# Side-chain swaps in an antibody Fv against an actinomycete toxin

The Fv covered a patch of strands, loops and neighbouring helix that mixed hydrophobic side chains with exposed aspartates. This surface belonged to the toxin component of an Actinomycetes toxin-antitoxin system, and the sequence used may be one domain of it.

Target: MGFLKSAWKHGFTREDIDHALNNPVTVHYFDGYVIVVGPSRSGHLIEVGVNDDDFVFHAMSAREKFLRRN

Starting Fv: VH: QVQLVQSGAEVKKPGASVKVSCKASGYTFTDHFINWVRQAPGQGLEWMGWINPANGDTNYAQKVQGRVTMTADTSTSTAYMDLRSLRSDDTAVYYCARPKTRYSTGLMAVWGQGTTVTVSS VL: DIVMTQTPLSLSVTPGQPASISCKSSQSLVTRYGFTVLYWYLQKPGQPPQLLIYKVSNRASGVPDRFSGSGSGTDFTLKISRVEAEDVGIYYCMQHRQLPLTFGQGTKVEIK

Predicted complex (target, then binder):
């Protein structure tokens, strides 16, 4: 699992990103990447972007558009 | 209309350096990685590394680590590959290539025309 | 490093006949989210490589439907249903499941 510099922009740690990726609540599929919603170690929901190369390019507090089922 | 146009052929002696340019047009330069791939005469393709022009991040193949520097000049939309301490087995055509999408690093969809570098004593 | 092994290395085909190229990887190319990061390129004589197939089976823009890709895990195939003169060149498979990116040795396709 690789990390692009953009993965750190919002200050989430490797460990919190790994926790979210290992405990996904939802996965949203896009062309060339996915957005995984899952909890940090403290239970805070974060959205994590993972590209086709298996690199994390994005991580931040989960936005409402990724918390909906539709 | 997306294009990568490379600098011209180079002839070098062992121990010298070469710097190949790759000028991008038809898209926002900082939106996509640039990969460098080389091909020795009659041989297959060998990935050398990539650069993210948005922030200068690089990743180099282990075989060329320590001899290569990849840079990007956002004011001219030009990527550069500088290979030092040249050896005869660095003789190759050098390509720059851009991924299909802005989040991909290595799905090379757009290629430059290639730059022939010949290293001979 | 993931080793990509192509067979055959050379293929001579009568125009209009099918061609098939095998690519095997030393490790699975499937990501944790189910992407299979296997690509096919064609390098025509005197030209840079061009993308043919991405993620096993998706044709790149402008690639004729006589080209098809298939496979899973470590075993992949590129098929040309009816070889035409413009299809001559060297075909490469490539993986980007992990760095360094690696290519197969290439398969030269030519017309008899």
């Amino acid at each position: 699992m690789g990390f692009l510099k953009s993965a750190w922009k919002h200050g989430f740690t490797r460990e919190d990103i790994d926790h979210a990726l290992n405990n996904p609540v939802t996965v949203h599929y896009f062309d060339g990447y996915v957005i995984v919603v899952g909890p940090s170690r403290s239970g805070h929901l974060i959205e994590v972007g993972v590209n086709d190369d298996d690199f994390v390019f994005h991580a931040m507090s989960a936005r409402e558009k990724f918390l909906r089922r539709n | 209309q997306v294009q990568l146009v490379q600098s011209g052929a180079e002839v070098k002696k062992p121990g010298a350096s070469v710097k190949v340019s790759c000028k991008a047009s038809g898209y926002t330069f900082t939106d996509h990685f640039i990969n460098w791939v080389r091909q020795a005469p009659g041989q297959g393709l060998e990935w050398m590394g990539w650069i993210n022009p948005a922030n200068g991040d690089t990743n180099y193949a282990q075989k060329v680590q320590g001899r290569v520097t990849m840079t990007a000049d956002t004011s001219t939309s030009t990527a550069y590959m500088d290979l030092r301490s040249l050896r005869s087995d660095d003789t190759a055509v050098y390509y720059c290539a851009r991924p299909k999408t802005r989040y991909s690093t290595g799905l090379m969809a757009v290629w430059g025309q290639g730059t022939t570098v010949t290293v001979s004593s | 490093d993931i080793v990509m092994t192509q067979t055959p290395l050379s293929l001579s085909v009568t125009p209009g006949q099918p061609a098939s190229i095998s690519c095997k990887s030393s490790q699975s190319l499937v990501t944790r989210y189910g992407f299979t990061v296997l690509y096919w390129y064609l390098q025509k004589p005197g030209q840079p490589p061009q993308l043919l197939i991405y993620k096993v089976s998706n044709r790149a823009s402008g690639v004729p439907d006589r080209f098809s890709g298939s496979g899973s895990g470590t075993d992949f195939t590129l098929k040309i249903s009816r070889v035409e003169a413009e299809d001559v060149g060297i075909y490469y498979c490539m993986q980007h499941r992990q760095l360094p990116l690696t290519f197969g040795q290439g398969t030269k396709v030519e017309i008899k």

All structures and binding outcomes here were computed, not measured. Numbering runs sequentially along each chain, and binder residues are marked VH or VL.

In the starting model, CDR-H3 hydrogen-bonded to target Asn51 and Asp53, while VL Lys55 and VL Arg97 formed salt bridges with target Asp52 and Asp54, respectively. CDR-L1 aromatics lay against target Val34, Val36 and Val50. Each variant was made from the best design so far, called the parent.

## VH aspartate 57 to histidine, VL leucine 99 to tyrosine

This variant was built from the starting Fv and was predicted to be the weaker binder. Neither original residue had a steady target contact, and the variant could not be placed reliably. The contacts therefore did not explain the loss, and neither swap was kept.

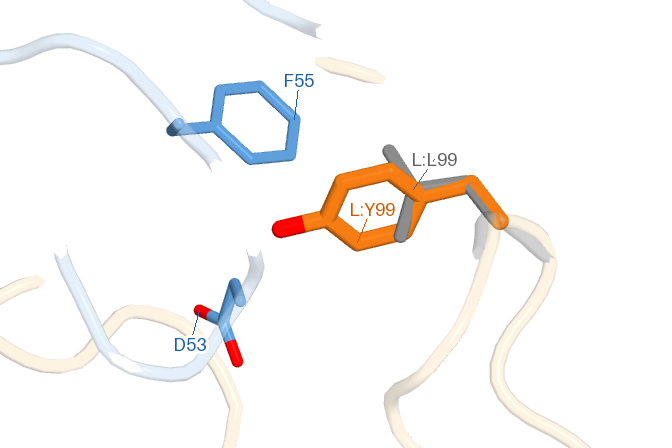
VL leucine 99 to tyrosine, overlaid on the parent's pose near target Asp53 and Phe55, with the old side chain gray, the new one orange and target residues blue. The close-ups each come from a single predicted structure, whose polar contacts are dashed; some don't hold up in repeat predictions, and the text doesn't count them.

## VH threonine 105 to lysine

Here lysine was examined in CDR-H3, and predicted binding was diminished. VH Thr105 had hydrogen-bonded to target Asp53 through both backbone and side chain, whereas lysine gave no dependable complex. A positive charge beside an aspartate was apparently not enough to replace the small hydroxyl group.

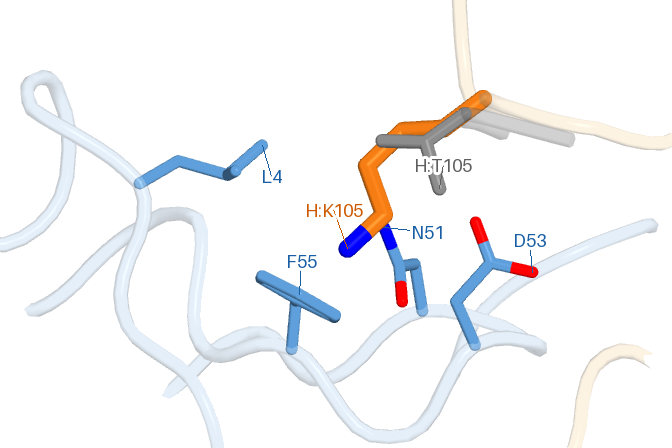
VH threonine 105 to lysine, overlaid on the parent's pose near target Leu4, Asn51, Asp53 and Phe55.

## VH alanine 54 to glycine, VL valine 37 to serine

Modelled binding for this pair was about equal to the parent's. VH position 54 made no lasting contact in either form. VL Ser37 replaced valine's packing against target Asp52 with a hydrogen bond to that residue's backbone, and new packing appeared elsewhere on target Leu4 and Phe55. The exchange seemed even, and the parent stayed.

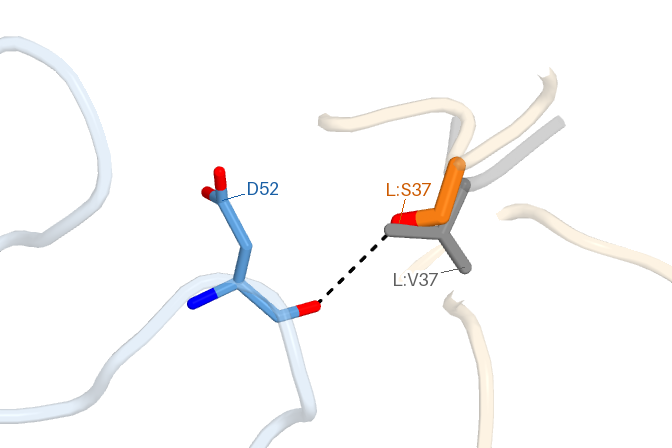
VL valine 37 to serine beside target Asp52.

## VH threonine 105 to aspartate, VL arginine 32 to lysine

For this binder, the two swaps were predicted to hinder binding. No trustworthy pose emerged. Aspartate put a negative charge where threonine had bonded to target Asp53, so repulsion was a plausible cause. VL Arg32 had only grazed target Met1, Leu21, Asn22 and Asp54, but its share could not be separated.

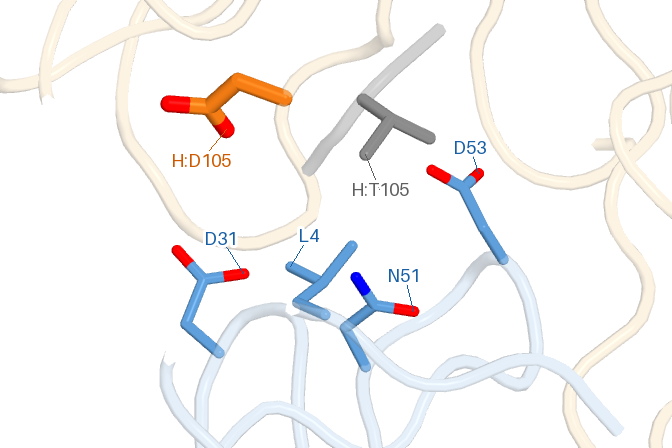
VH threonine 105 to aspartate, overlaid on the parent's pose near target Leu4, Asp31, Asn51 and Asp53.

## VH threonine 105 to methionine

The modelled complex bearing VH Met105 was likely no tighter or looser than the parent's. Methionine kept the backbone hydrogen bond to target Asp53, lost the side-chain one, and rested against target Leu4, Asp53 and Phe55. Added packing may have paid for the missing bond. Threonine was retained.

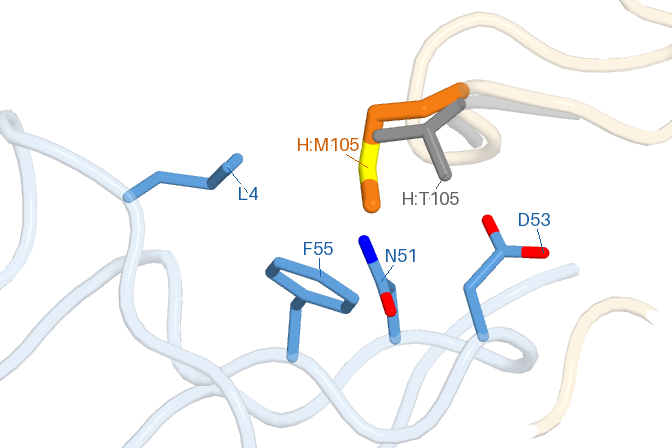
VH threonine 105 to methionine among target Leu4, Asn51, Asp53 and Phe55.

## VH tyrosine 103 to leucine

In this model, leucine appeared to leave the Fv no better or worse at binding. Like tyrosine, it touched target Phe57 and bonded through its backbone to target Asn51, and it also reached target Tyr33. The aromatic ring seemed dispensable, though the swap was not adopted.

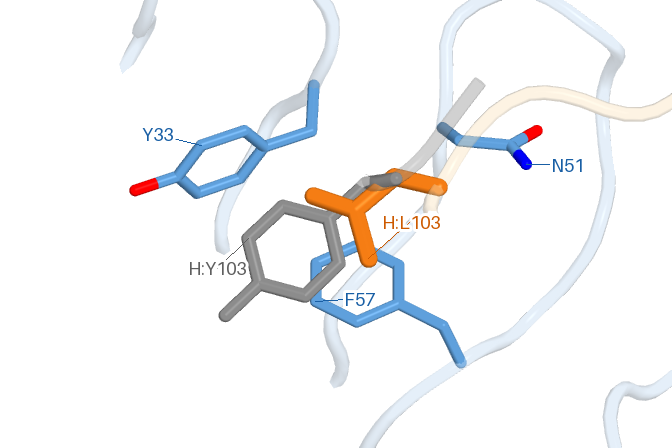
VH tyrosine 103 to leucine beside target Tyr33, Asn51 and Phe57.

## VH aspartate 57 to arginine

The VH Arg57 variant, still built from the starting Fv, was the weaker binder in the prediction. Aspartate had no persistent contact to lose, and the variant's placement was uncertain, leaving the cause unclear. Unlike the earlier histidine swap, this one tied a loss to VH position 57 alone.

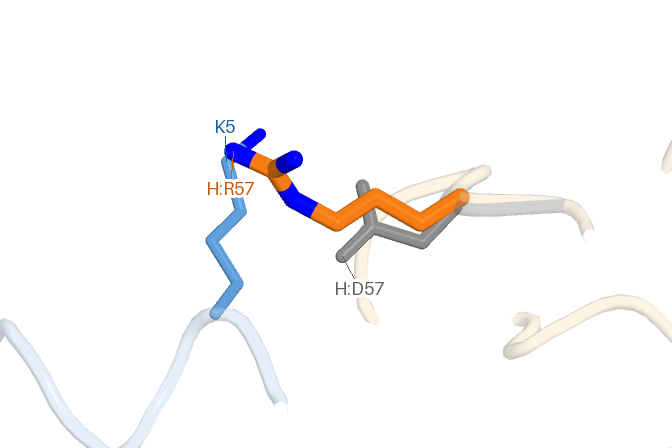
VH aspartate 57 to arginine, overlaid on the parent's pose near target Lys5.

## VH threonine 105 to methionine, VL histidine 96 to tyrosine

When these swaps were examined together, computed binding was diminished. Both original residues had hydrogen-bonded to target Asp53, and the variant found no convincing pose. Since methionine alone had been neutral, the loss pointed to VL Tyr96 or the combination. The larger ring may have crowded the aspartate.

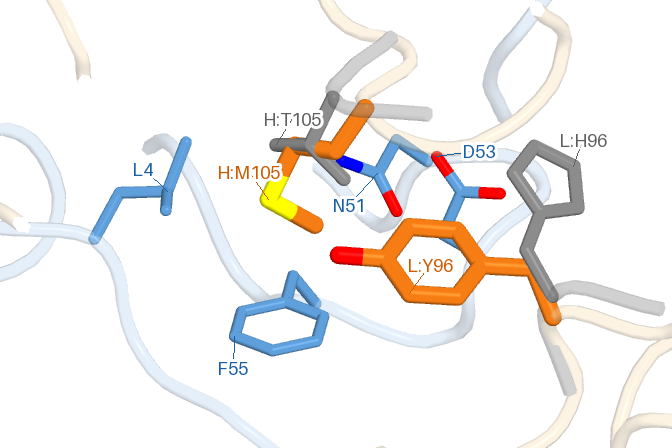
VH threonine 105 to methionine and VL histidine 96 to tyrosine, with target Leu4, Asn51, Asp53 and Phe55.

## VH tyrosine 103 to tryptophan

Predicted binding with tryptophan was roughly level with the parent's. It made the same contacts as leucine had, lying against target Tyr33 and Phe57 and keeping the backbone bond to target Asn51. Extra bulk offered no evident benefit, so tyrosine stayed.

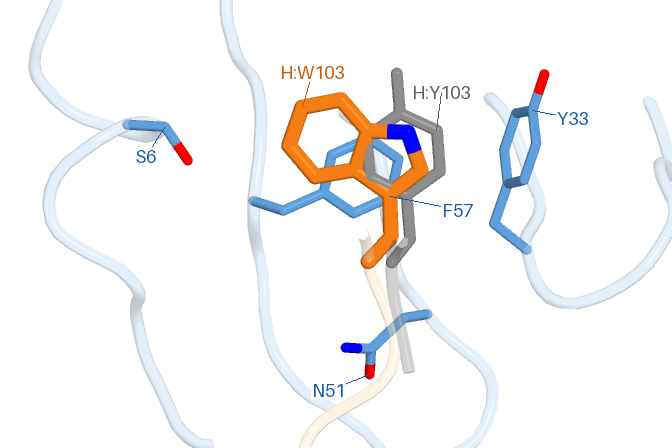
VH tyrosine 103 to tryptophan near target Ser6, Tyr33, Asn51 and Phe57.

## VH asparagine 55 to tyrosine

This CDR-H2 swap was predicted to help binding. Asparagine had made no steady contact, whereas tyrosine packed against target Lys5 and Ser6, probably because its longer side chain could span the gap to the helix.

Contacts also shifted elsewhere. VH Trp50 met target Leu4, VH Thr101 met target Asp31, and VH Lys100 formed a salt bridge with that aspartate. VL Lys55 lost its salt bridge to target Asp52, VL Phe35 its packing there, and VH Thr105 its backbone bond to target Asp53. This variant became the parent.

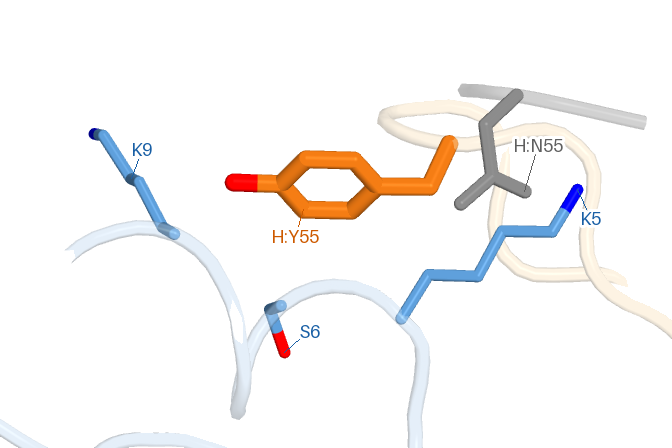
VH asparagine 55 to tyrosine beside target Lys5, Ser6 and Lys9.

## VL tyrosine 33 to alanine

The complex bearing VL Ala33 was expected to be looser than the new parent's. Tyrosine had covered target Tyr29, Val34, Val36 and Val50, with a backbone hydrogen bond to the first. Alanine only brushed target Val50 and Asp54. CDR-H3 gained bonds to target Asp53, but these apparently could not make up for uncovering the hydrophobic strand surface.

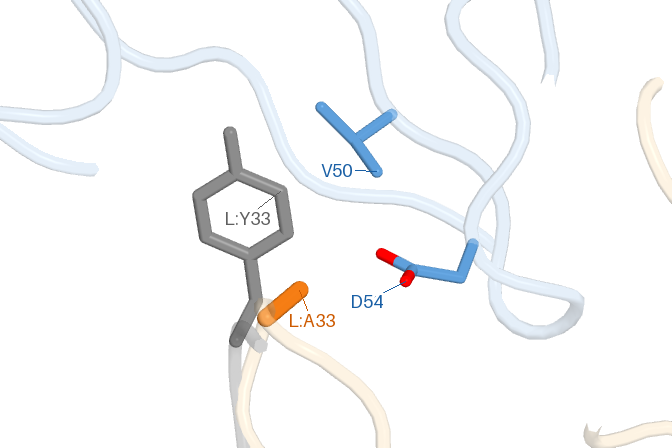
VL tyrosine 33 to alanine near target Val50 and Asp54, with the parent overlaid on the variant's pose.

## VH lysine 100 to arginine, VL tyrosine 33 to phenylalanine

In the model, this pair appeared to leave the Fv better at binding. VH Arg100 preserved the salt bridge to target Asp31. VL Phe33 still covered target Val34, Val36 and Val50, though it lost tyrosine's contacts with target Tyr29. Elsewhere, VH Ser104 and the VH Thr105 backbone gained bonds to target Asp53, while VL Lys55 lost a salt bridge to target Asp31.

A ring without a hydroxyl may suit the valines better, and arginine can engage a carboxylate with two nitrogens. Neither swap was tested alone, and both were carried forward.

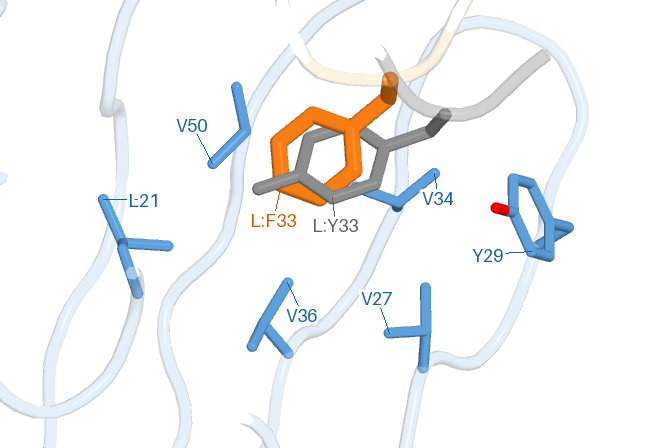
VL tyrosine 33 to phenylalanine among target Leu21, Val27, Tyr29, Val34, Val36 and Val50.

## VH threonine 105 to serine, VL phenylalanine 35 to leucine

Built from that updated parent, this variant was computed to be the weaker binder. Serine kept both hydrogen bonds to target Asp53 but no longer touched target Leu4. VL Phe35 had lain against target Tyr29, Val34 and Asp52, while leucine scarcely reached the last of these. Reduced packing was a likely cause, though either swap could have been responsible.

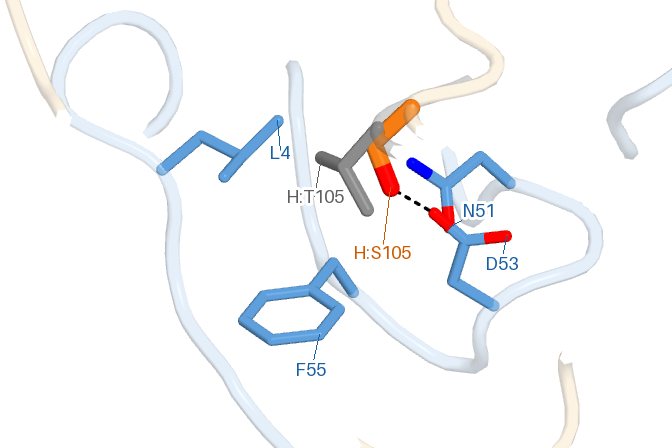
VH threonine 105 to serine among target Leu4, Asn51, Asp53 and Phe55.

## VL arginine 97 to tryptophan

Here tryptophan was tried in CDR-L3, and it lowered predicted binding. The ring rested on target Asp54 but could not replace arginine's salt bridge. VL Thr31 also lost contact with that aspartate, and VH Ser104 and VL Tyr39 lost their bonds to target Asp53. Charge pairing seemed to matter more than bulk, and arginine stayed.

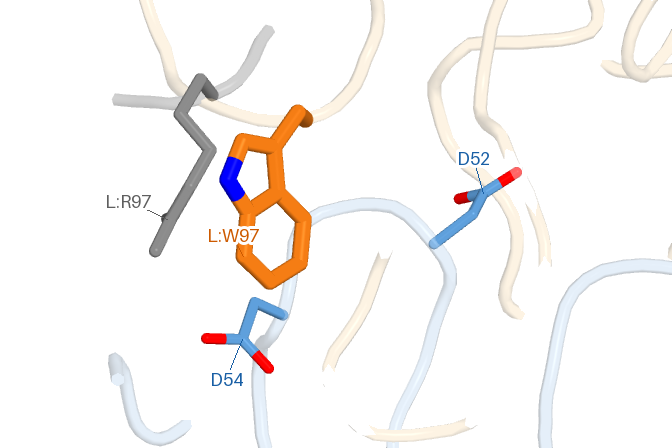
VL arginine 97 to tryptophan near target Asp52 and Asp54.

## VH tyrosine 103 to serine, VL tyrosine 39 to alanine

Computed binding for these two swaps was about the same as the parent's. Even serine kept the contacts with target Tyr33 and Phe57 and the backbone bond to target Asn51, suggesting that VH position 103 worked largely through its main chain. VL Ala39 gave up a hydrogen bond to target Asp53, while VL Val37 gained packing on target Asp52. Neither swap was kept.

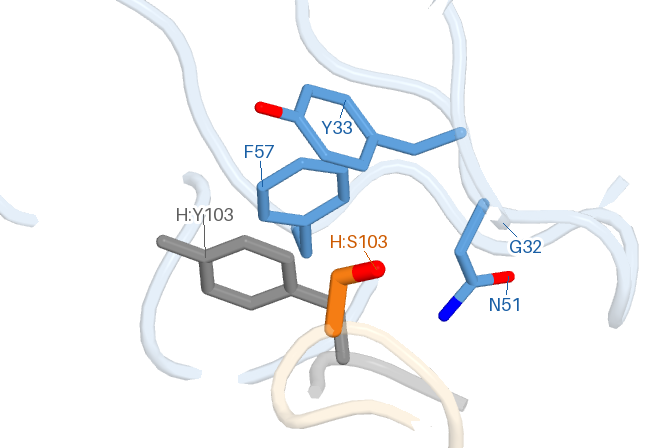
VH tyrosine 103 to serine near target Gly32, Tyr33, Asn51 and Phe57.

## VL histidine 96 to serine

The complex bearing VL Ser96 was predicted to be far tighter than the parent's. Serine kept a hydrogen bond to target Asp53 without pressing against it as histidine had. VH Thr105 gained a bond to target Asn51, and VL Arg32 packed against target Leu21 and bonded to its backbone, although VH Ser104 and VL Tyr39 released target Asp53. A smaller partner may have let the acidic loop settle better, consistent with the loss in the variant carrying VL Tyr96. The swap was kept.

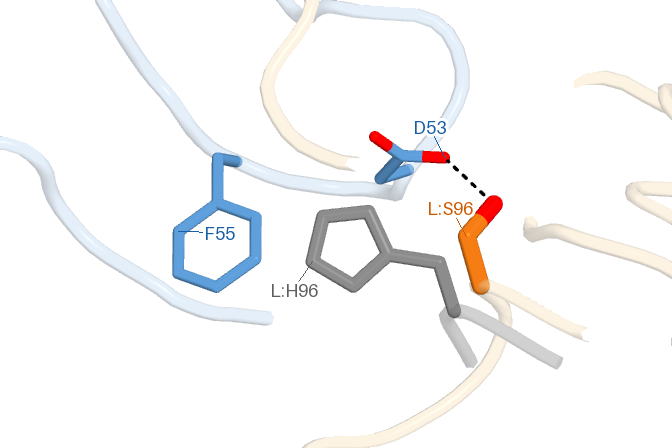
VL histidine 96 to serine beside target Asp53 and Phe55.

## The resulting Fv and what the target favored

The best design combined VH asparagine 55 to tyrosine, VH lysine 100 to arginine, VL tyrosine 33 to phenylalanine and VL histidine 96 to serine. It was predicted to bind far better than the start, with a confidently modelled interface.

Final Fv: VH: QVQLVQSGAEVKKPGASVKVSCKASGYTFTDHFINWVRQAPGQGLEWMGWINPAYGDTNYAQKVQGRVTMTADTSTSTAYMDLRSLRSDDTAVYYCARPRTRYSTGLMAVWGQGTTVTVSS VL: DIVMTQTPLSLSVTPGQPASISCKSSQSLVTRFGFTVLYWYLQKPGQPPQLLIYKVSNRASGVPDRFSGSGSGTDFTLKISRVEAEDVGIYYCMQSRQLPLTFGQGTKVEIK

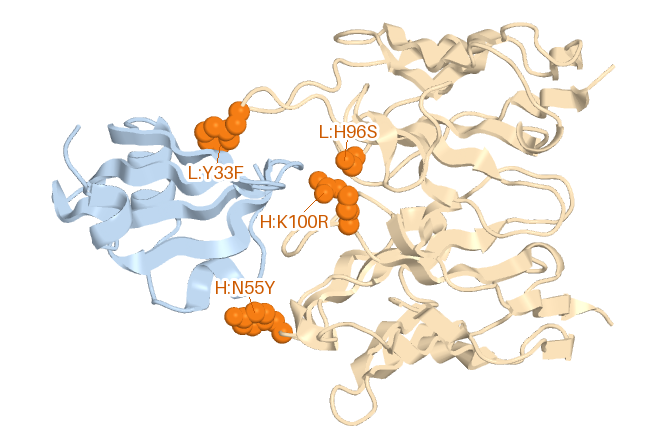
The whole final complex, with the target pale blue, the binder pale orange and side chains that differ from the start as orange spheres.

The predictions favored compact hydrogen-bonding partners around target Asp53, supplied by VL Ser96, VH Thr105 and the VH Gly106 backbone. Other target aspartates took positive partners: Asp31 paired with VH Arg100, Asp52 with VL Lys55, and Asp54 with VL Arg97. Aromatic rings were favored at VL positions 33 and 35, over the valine-rich strands, and at VH position 55, against target Lys5 and Ser6. VH position 103 tolerated both large and small side chains.

The predictions argued against lysine and probably aspartate at VH position 105, although methionine was tolerated. They also disfavored removing the ring at VL position 33 or trading the VL Arg97 salt bridge for bulk. VH Asp57, which contacted target Lys5 in the final model, was best left unchanged. Less certainly, since the evidence came from paired swaps, they advised against leucine at VL position 35 and a large ring at VL position 96.